Side-chain swaps in a minibinder against a Streptomycetaceae Ig-like protein

The target is an Ig-like domain-containing protein from Streptomycetaceae, and the sequence used here may represent one domain of it.

Target sequence: MGLAAPTAVAAPHATHHAAVQNTKSLVVLWAEARPSSFPPINGTLTIGGTYTCTVGSTVQVGFSSLQIMPTSMPSGAGFLPCGPGVVDAAWQLTSLGTPDVHHGHVSVFPTFDGAGQLPVQLTA

The site combines strands with their neighbouring loops. The binder is an 88-residue minibinder that meets it mainly through its third and fourth helices.

Starting binder sequence: SNGETEEEQEERLLEILIRVLRKKGIGPKVLEKMDDKDLSDLVMEFARQALKEGLPQSVVIKFLRKVFPSEDEGPNSEMYKIAEAAAQ

In silico complex, binder last:
Amino acid sequence: MGLAAPTAVAAPHATHHAAVQNTKSLVVLWAEARPSSFPPINGTLTIGGTYTCTVGSTVQVGFSSLQIMPTSMPSGAGFLPCGPGVVDAAWQLTSLGTPDVHHGHVSVFPTFDGAGQLPVQLTA
Amino acid sequence: SNGETEEEQEERLLEILIRVLRKKGIGPKVLEKMDDKDLSDLVMEFARQALKEGLPQSVVIKFLRKVFPSEDEGPNSEMYKIAEAAAQ
């Protein structure tokens, strides 16, 4: 090992011959509700999962959501860091304070890099 | 899809929701018995169909807020009225 290590071998800086790889992706895996214990103070919803973003410096992430019985629509937005090693990295995003956030089912409508993602149903 | 007024988009969303309710056999009596999981499943089916038919996510979310207002609506809710229409 190591005999040819310094010989003009550059680290790969370009896509490989196999196929075009997705440099940006978002997976939403979980939700956590933090209901208010004292109305009219608002609760929050936090969502999270994994993401890949290997180009650029930051990427936009956001979500809208809906809970029913009672109706609550927590939403949030933010930015995540990007870089060559950002592959399947953990992420989370907490909503603005919202009335009636509660434990139970939630329909989540994520956005990533300015584009809507498929909705996901989670239990918060 | 684009070039529609807000009212035209809401009419399309109403038609989609009625279609989903009819497919699932959900009239007002069934709606009254649905728990949060049943309602969440309905929302997911409706939202996915609306997105498939080209309605923007922001418009779908705005419509859902109108259909599921605050908890004090009961049988006078917009959702209840829509379920009555679907049952005809």
């Amino acid at each position: 090992m190591g005999l040819a290590a310094p010989t003009a071998v550059a680290a790969p800086h370009a896509t490989h011959h196999a196929a075009v790889q997705n440099t940006k992706s978002l997976v939403v895996l979980w939700a956590e509700a933090r209901p208010s214990s004292f109305p009219p103070i608002n609760g929050t919803l936090t969502i999270g999962g994994t993401y890949t973003c290997t180009v650029g410096s930051t990427v936009q992430v956001g979500f809208s959501s809906l809970q029913i019985m009672p109706t609550s629509m927590p939403s949030g937005a933010g930015f995540l860091p990007c870089g060559p090693g950002v592959v399947d990295a953990a992420w989370q995003l907490t909503s603005l304070g919202t009335p009636d956030v509660h434990h139970g089912h939630v329909s989540v409508f994520p956005t990533f890099d300015g584009a809507g993602q498929l909705p996901v149903q989670l239990t918060a | 899809s684009n070039g529609e007024t807000e009212e035209e988009q809401e009419e399309r969303l109403l038609e989609i929701l009625i279609r989903v309710l009819r497919k699932k056999g959900i009239g007002p009596k069934v709606l009254e018995k649905m728990d949060d999981k049943d309602l969440s499943d309905l929302v997911m089916e409706f939202a996915r169909q609306a997105l498939k038919e080209g309605l923007p996510q922001s418009v779908v979310i705005k419509f859902l807020r109108k259909v599921f207002p605050s908890e004090d609506e009961g049988p006078n809710s917009e959702m209840y009225k829509i379920a009555e229409a679907a049952a005809q």

On the target, the strands contribute Ser64, Leu66, His105, Ser107, Phe109 and Gln121, among others, and the loops add Ile68, Met69, Thr71, Met73 and the stretch from Gly116 to Pro119. All structures and outcomes described here are computed, and none has been confirmed by experiment. Each design is made from the baseline, meaning the best binder up to that point, and is compared with it.

1. The interface with the target after E71Y is predicted to be about as stable as before. Binder Glu71, in a loop after helix 4, lies near the like charge of target Asp100. Tyrosine removes that pairing and rests against target Pro70, while binder Asp36 gains a hydrogen bond to the backbone of target His105. These apparently helpful changes bring no net advantage, and the starting binder remains the baseline.

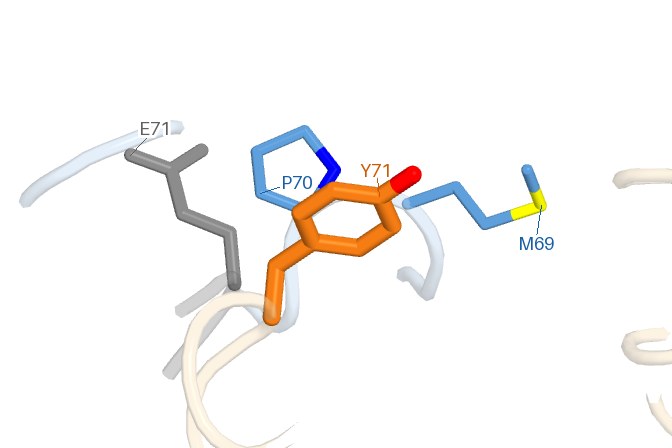
E71Y is shown beside target Met69 and Pro70, with the old side chain in gray, the new one in orange and target residues in blue. Each close-up shows one of several predicted models, with close polar atoms joined by dashes; the description keeps to bonds found in a majority of the models.

2. Introduced into the baseline, D41L produces a predicted loss in binding. Asp41, on binder helix 3, hydrogen-bonds to target Gln121, whereas leucine has no polar side-chain group and only grazes that residue. The lost bond is the likely cost, and a new contact between binder Asp36 and target Met69 does not make up for it. Asp41 is retained.

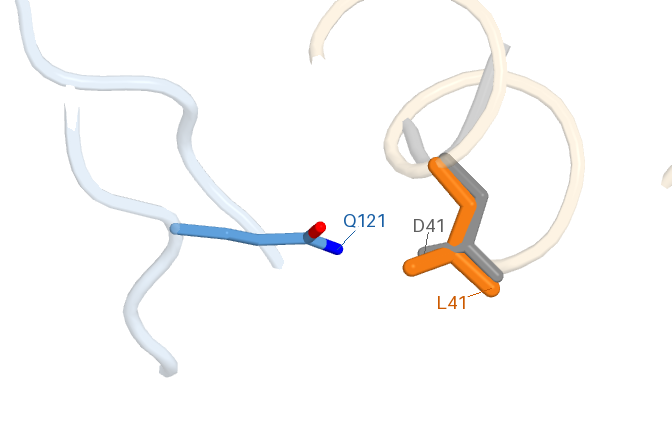
D41L is shown beside target Gln121.

3. D36T is binding-neutral in the prediction. Asp36, on binder helix 3, only brushes target Ile68, Met69, Gly104 and His105, and threonine sits just as loosely against much the same surface. With so little contact to lose, the position seems indifferent to this removal of charge. The swap is not carried forward.

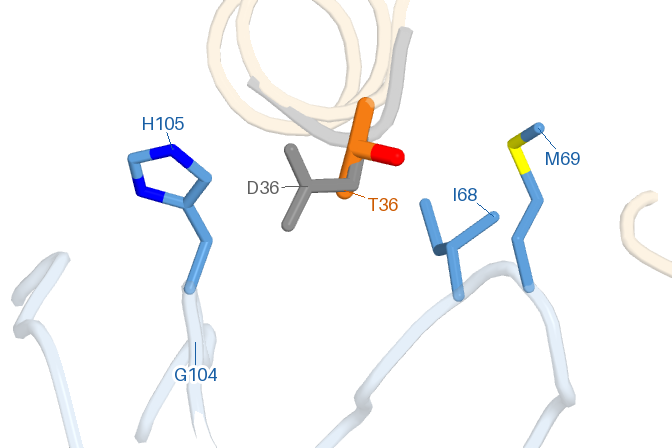
D36T is shown with target Ile68, Met69, Gly104 and His105.

4. The modelled interface after R65M is plausibly as stable as before. Arg65, on binder helix 4, lies against target Met73, and methionine preserves the contact, which suggests that the hydrocarbon part of arginine matters more here than its charge. Binder Asp36 also picks up a hydrogen bond to the backbone of target His105. The baseline is unchanged.

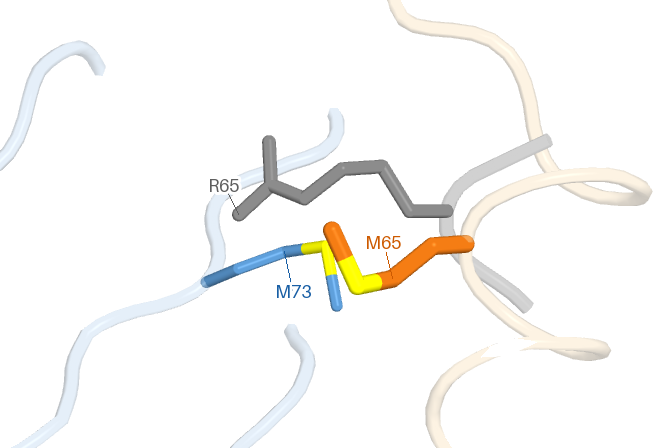
R65M is shown beside target Met73.

5. F68N produces a loss in predicted binding to the target. The ring of Phe68, on binder helix 4, sits against target Ile68 and Thr71. Asparagine forms a hydrogen bond to that threonine but gives up the packing. A small polar group appears to be a poor exchange for a broad nonpolar surface beside this target loop, and Phe68 stays.

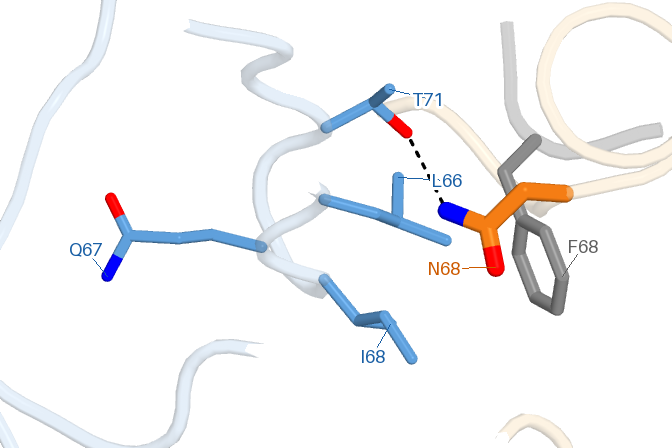
F68N is shown with target Leu66, Gln67, Ile68 and Thr71.

6. L64W is a large loss for computed binding. Leu64, on binder helix 4, contacts target Leu66 and Phe109, which form a hydrophobic patch on the strands. Tryptophan keeps the contact with the leucine but loses the phenylalanine. Since it too is hydrophobic, its bulk and shape are the probable difficulty. The swap is discarded.

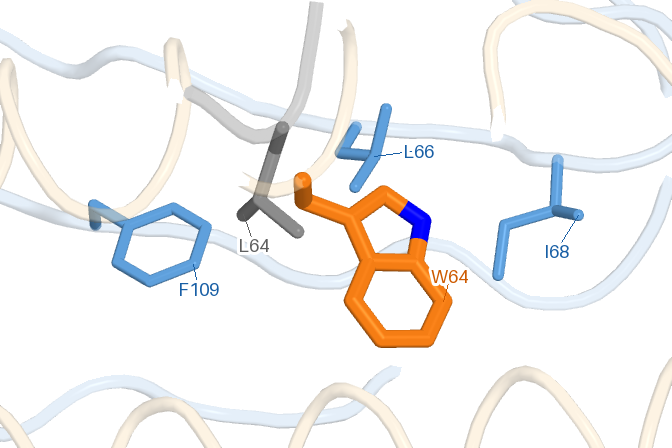
L64W is shown with target Leu66, Ile68 and Phe109.

7. The interface after M44N is predicted to be more stable. Met44, on binder helix 3, spreads across target Ser107, Pro119, Val120 and Gln121, while the shorter asparagine concentrates on Gln121, touching it and hydrogen-bonding to it. Elsewhere, binder Leu51 reaches target Leu118, and binder Gln57 bonds to the backbone of target Gln117. The gain may come from the local bond, from a closer fit against that target loop, or from both. M44N enters the baseline.

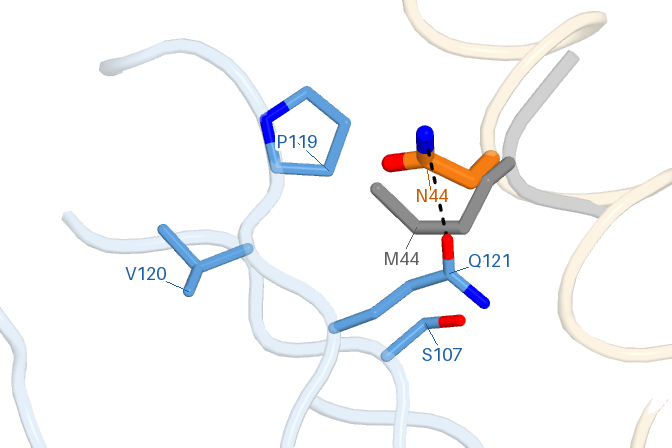
M44N is shown with target Ser107, Pro119, Val120 and Gln121.

8. Introduced into this baseline, V43Y produces a large predicted loss in binding. Val43, on binder helix 3, rests on target Leu66. With tyrosine the binder cannot be placed reliably on the target, so its new contacts are unknown. A reasonable inference is that a space suited to valine cannot hold a long aromatic side chain. Val43 is retained.

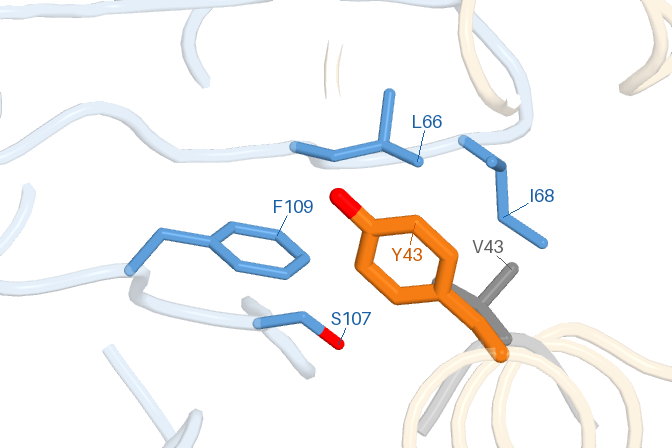
V43Y is shown with target Leu66, Ile68, Ser107 and Phe109.

9. L51M is a gain for predicted binding. Leucine and methionine at this position on binder helix 3 both lie against target Leu118, so the contacts alone do not explain the difference. The unbranched, more flexible methionine may settle more comfortably against the loop. The baseline now carries M44N + L51M.

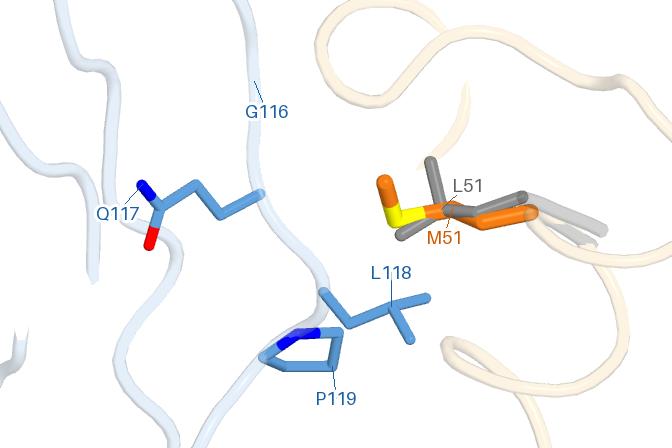
L51M is shown with target Gly116, Gln117, Leu118 and Pro119.

10. The modelled interface after D36E + L39G + N44L + R48P is about as stable as before. All four swaps lie on binder helix 3. Glu36 keeps the hydrogen bond that Asp36 makes in this baseline to the backbone of target His105, adds one to its side chain, and lies against target Ile68, Met69 and His105. Leu44 extends the contact of Asn44 from target Gln121 to Pro119 and Val120. In contrast, Gly39 gives up nearly all of the leucine's packing on target Ile68 and Met69. Pro48 still touches target Pro119 but loses the arginine's bond to that backbone and its contact with target Leu118. Glycine and proline also tend to destabilize helices, so gains and losses may cancel, although the individual effects cannot be separated. None of these swaps is kept.

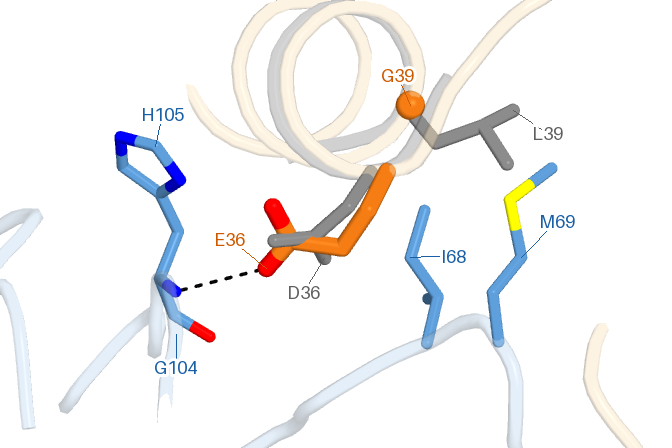
D36E + L39G are shown with target Ile68, Met69, Gly104 and His105.

11. M51I produces a large loss in computed binding. Binder Met51 contacts target Leu118, and isoleucine touches target Pro119 as well, so missing contact is not the explanation. Isoleucine branches right beside the backbone, unlike either leucine or methionine, and may crowd the target loop or sit less well in the helix. Met51 stays in the baseline.

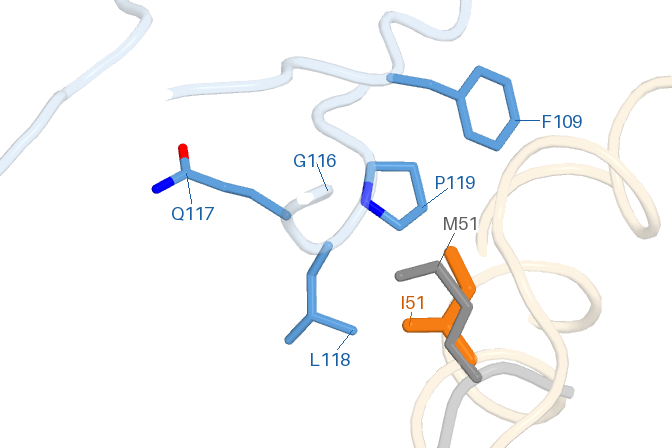
M51I is shown with target Phe109, Gly116, Gln117, Leu118 and Pro119.

12. E71Y, now made alongside M44N + L51M, is predicted to be binding-neutral. In this baseline, binder Glu71 has no consistent partner on the target, and tyrosine comes to lie against target Ile68. The ring thus finds a different partner than in design 1, again without benefit, which suggests that this loop position is peripheral. Glu71 is retained.

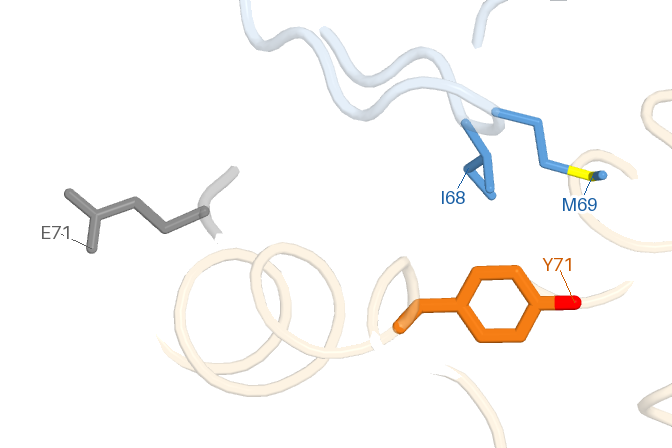
E71Y is shown with target Ile68 and Met69, with the old binder laid onto the new pose.

13. The interface after D36E + I61V + L64R + F68V is predicted to be far less stable, and no dependable arrangement of the complex emerges. In the baseline, binder Asp36 bonds to the backbone of target His105, while binder Ile61, Leu64 and Phe68 together cover target Ser64, Leu66, Ile68 and Phe109. The valines shrink this nonpolar face of helix 4, and arginine puts a charge in its middle. That is a plausible cause, but no single swap can be blamed. The baseline is unchanged.

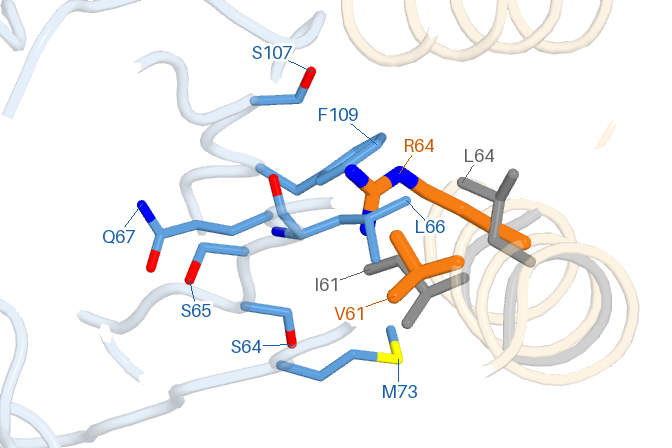
L64R + I61V are shown with target Ser64, Ser65, Leu66, Gln67, Met73, Ser107 and Phe109, with the variant laid onto the earlier design's pose.

14. Introduced into the baseline, N44F produces no net change in expected binding. Binder Asn44 here touches target Gln121 without the hydrogen bond seen in design 7, and phenylalanine also covers target Pro119 and Val120. Binder Val43 gains contact with target Ile68, and the backbone of binder Pro69 bonds to target Thr71. Binder Ser40 now bonds to target Gln121 through its backbone instead of its side chain, while binder Arg48 loses both its contact with target Leu118 and its bond to the backbone of target Pro119. The added packing may be offset by this disturbance of its neighbours. The swap is not adopted.

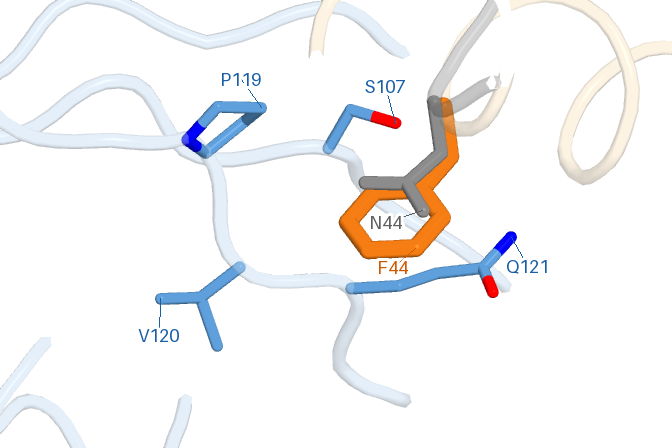
N44F is shown with target Ser107, Pro119, Val120 and Gln121.

15. D35A + L39K + N44E + L64K is a large loss for predicted binding and leaves the binder's placement uncertain. In the baseline, binder loop residue Asp35 only skims target Met69, and binder Asn44 touches target Gln121. Binder Leu39 lies on target Ile68 and Met69, and binder Leu64 on target Leu66 and Phe109. Burying lysines against these nonpolar surfaces would probably be costly, though the other swaps may contribute. The whole set is discarded.

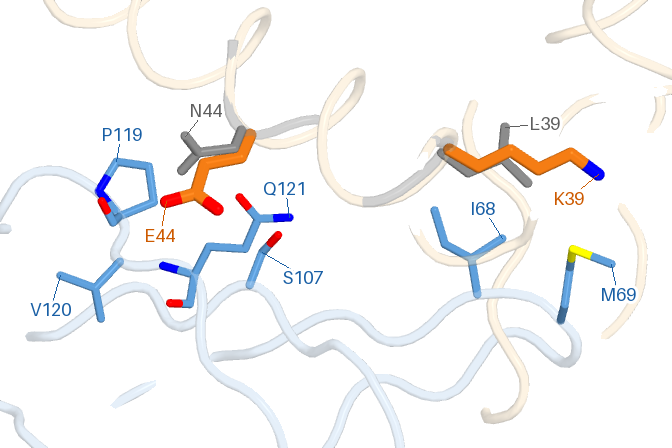
N44E + L39K are shown with target Ile68, Met69, Ser107, Pro119, Val120 and Gln121, with the variant laid onto the earlier design's pose.

16. The modelled interface after I61E is far less stable. Ile61, on binder helix 4, sits against target Ser64 and Phe109. Glutamate hydrogen-bonds to the serine and still touches the aromatic ring. Binder Gln57 gains a bond to the backbone of target Phe109, while binder Ser40 loses its bond to target Gln121. The new bonds probably cannot repay the cost of stripping water from a carboxylate beside the hydrophobic patch. Ile61 stays.

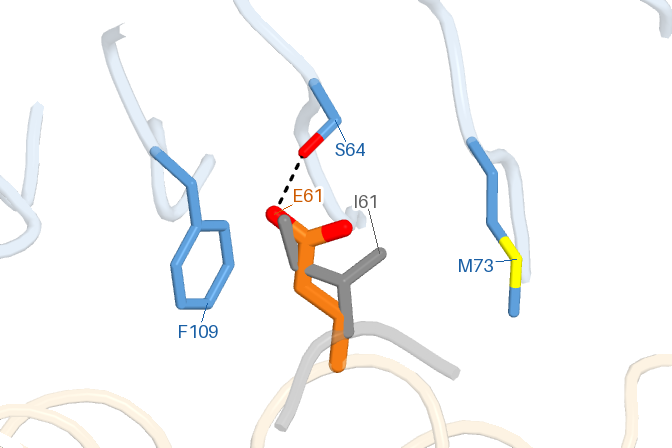
I61E is shown with target Ser64, Met73 and Phe109.

17. Introduced into the baseline, S40H + N44M + R65M + P69A produces a predicted gain in binding. On binder helix 3, Ser40 hydrogen-bonds to target Gln121, whereas histidine nestles among target Gln67, Ile68, His105, Val106 and Gln121 and bonds to target Ser107 and the His105 backbone. Restored binder Met44 again spans target Ser107, Pro119, Val120 and Gln121. Binder Met65 keeps the contact with target Met73, and binder Ala69, like the loop proline it replaces, scarcely reaches target Thr71. Binder Arg48 loses contact with target Leu118, as does binder Leu64 with target Leu66. His40 shows the most extensive change in contacts, but no design isolates it, so the gain belongs to the combination, which is carried forward.

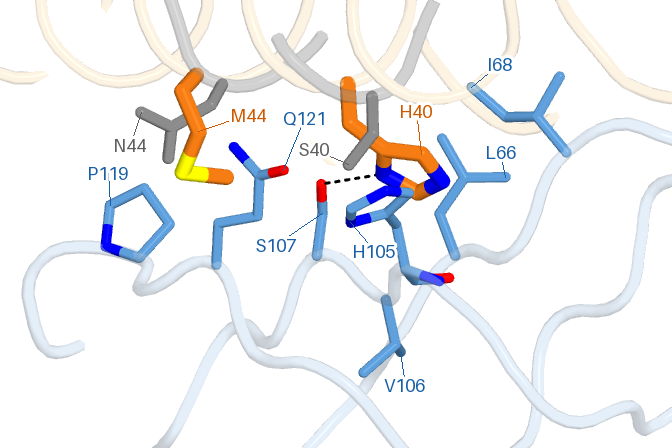
S40H + N44M are shown with target Leu66, Ile68, His105, Val106, Ser107, Pro119 and Gln121.

Design 17 is the best of the series. It differs from the starting binder by S40H + L51M + R65M + P69A, its interface is modelled with confidence, and its predicted binding is far better than at the start.

Final binder sequence: SNGETEEEQEERLLEILIRVLRKKGIGPKVLEKMDDKDLHDLVMEFARQAMKEGLPQSVVIKFLMKVFASEDEGPNSEMYKIAEAAAQ

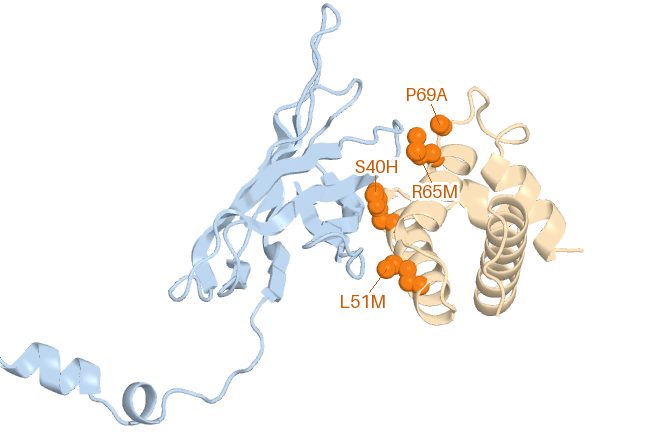
The whole final complex is shown with the target in pale blue, the binder in pale orange and the side chains that differ from the start as orange spheres.

Against this target, the predictions favor a closely fitted nonpolar face over target Leu66, Ile68 and Phe109. On the binder, that means a small Val43, medium-sized aliphatic Ile61 and Leu64, and an aromatic Phe68. At binder position 51, facing target Leu118, methionine is preferred to leucine and strongly preferred to isoleucine. Beside this face, the predictions favor binder Asp41 as a hydrogen-bond partner for target Gln121 and, as part of a combination, binder His40 against target His105 and Ser107.

Binder position 44 accepts varied chemistry: asparagine beats methionine as a single swap, phenylalanine matches asparagine, and methionine appears with His40 in the best design. Binder positions 36, 65 and 71 are indifferent to the single swaps tried. The predictions argue against bulky aromatics at binder positions 43 and 64, a small polar residue at 68, and charge at 61 and probably at 64. An added contact or hydrogen bond does not by itself improve predicted binding, and the side chain's size, shape and polarity must also suit the surface it covers.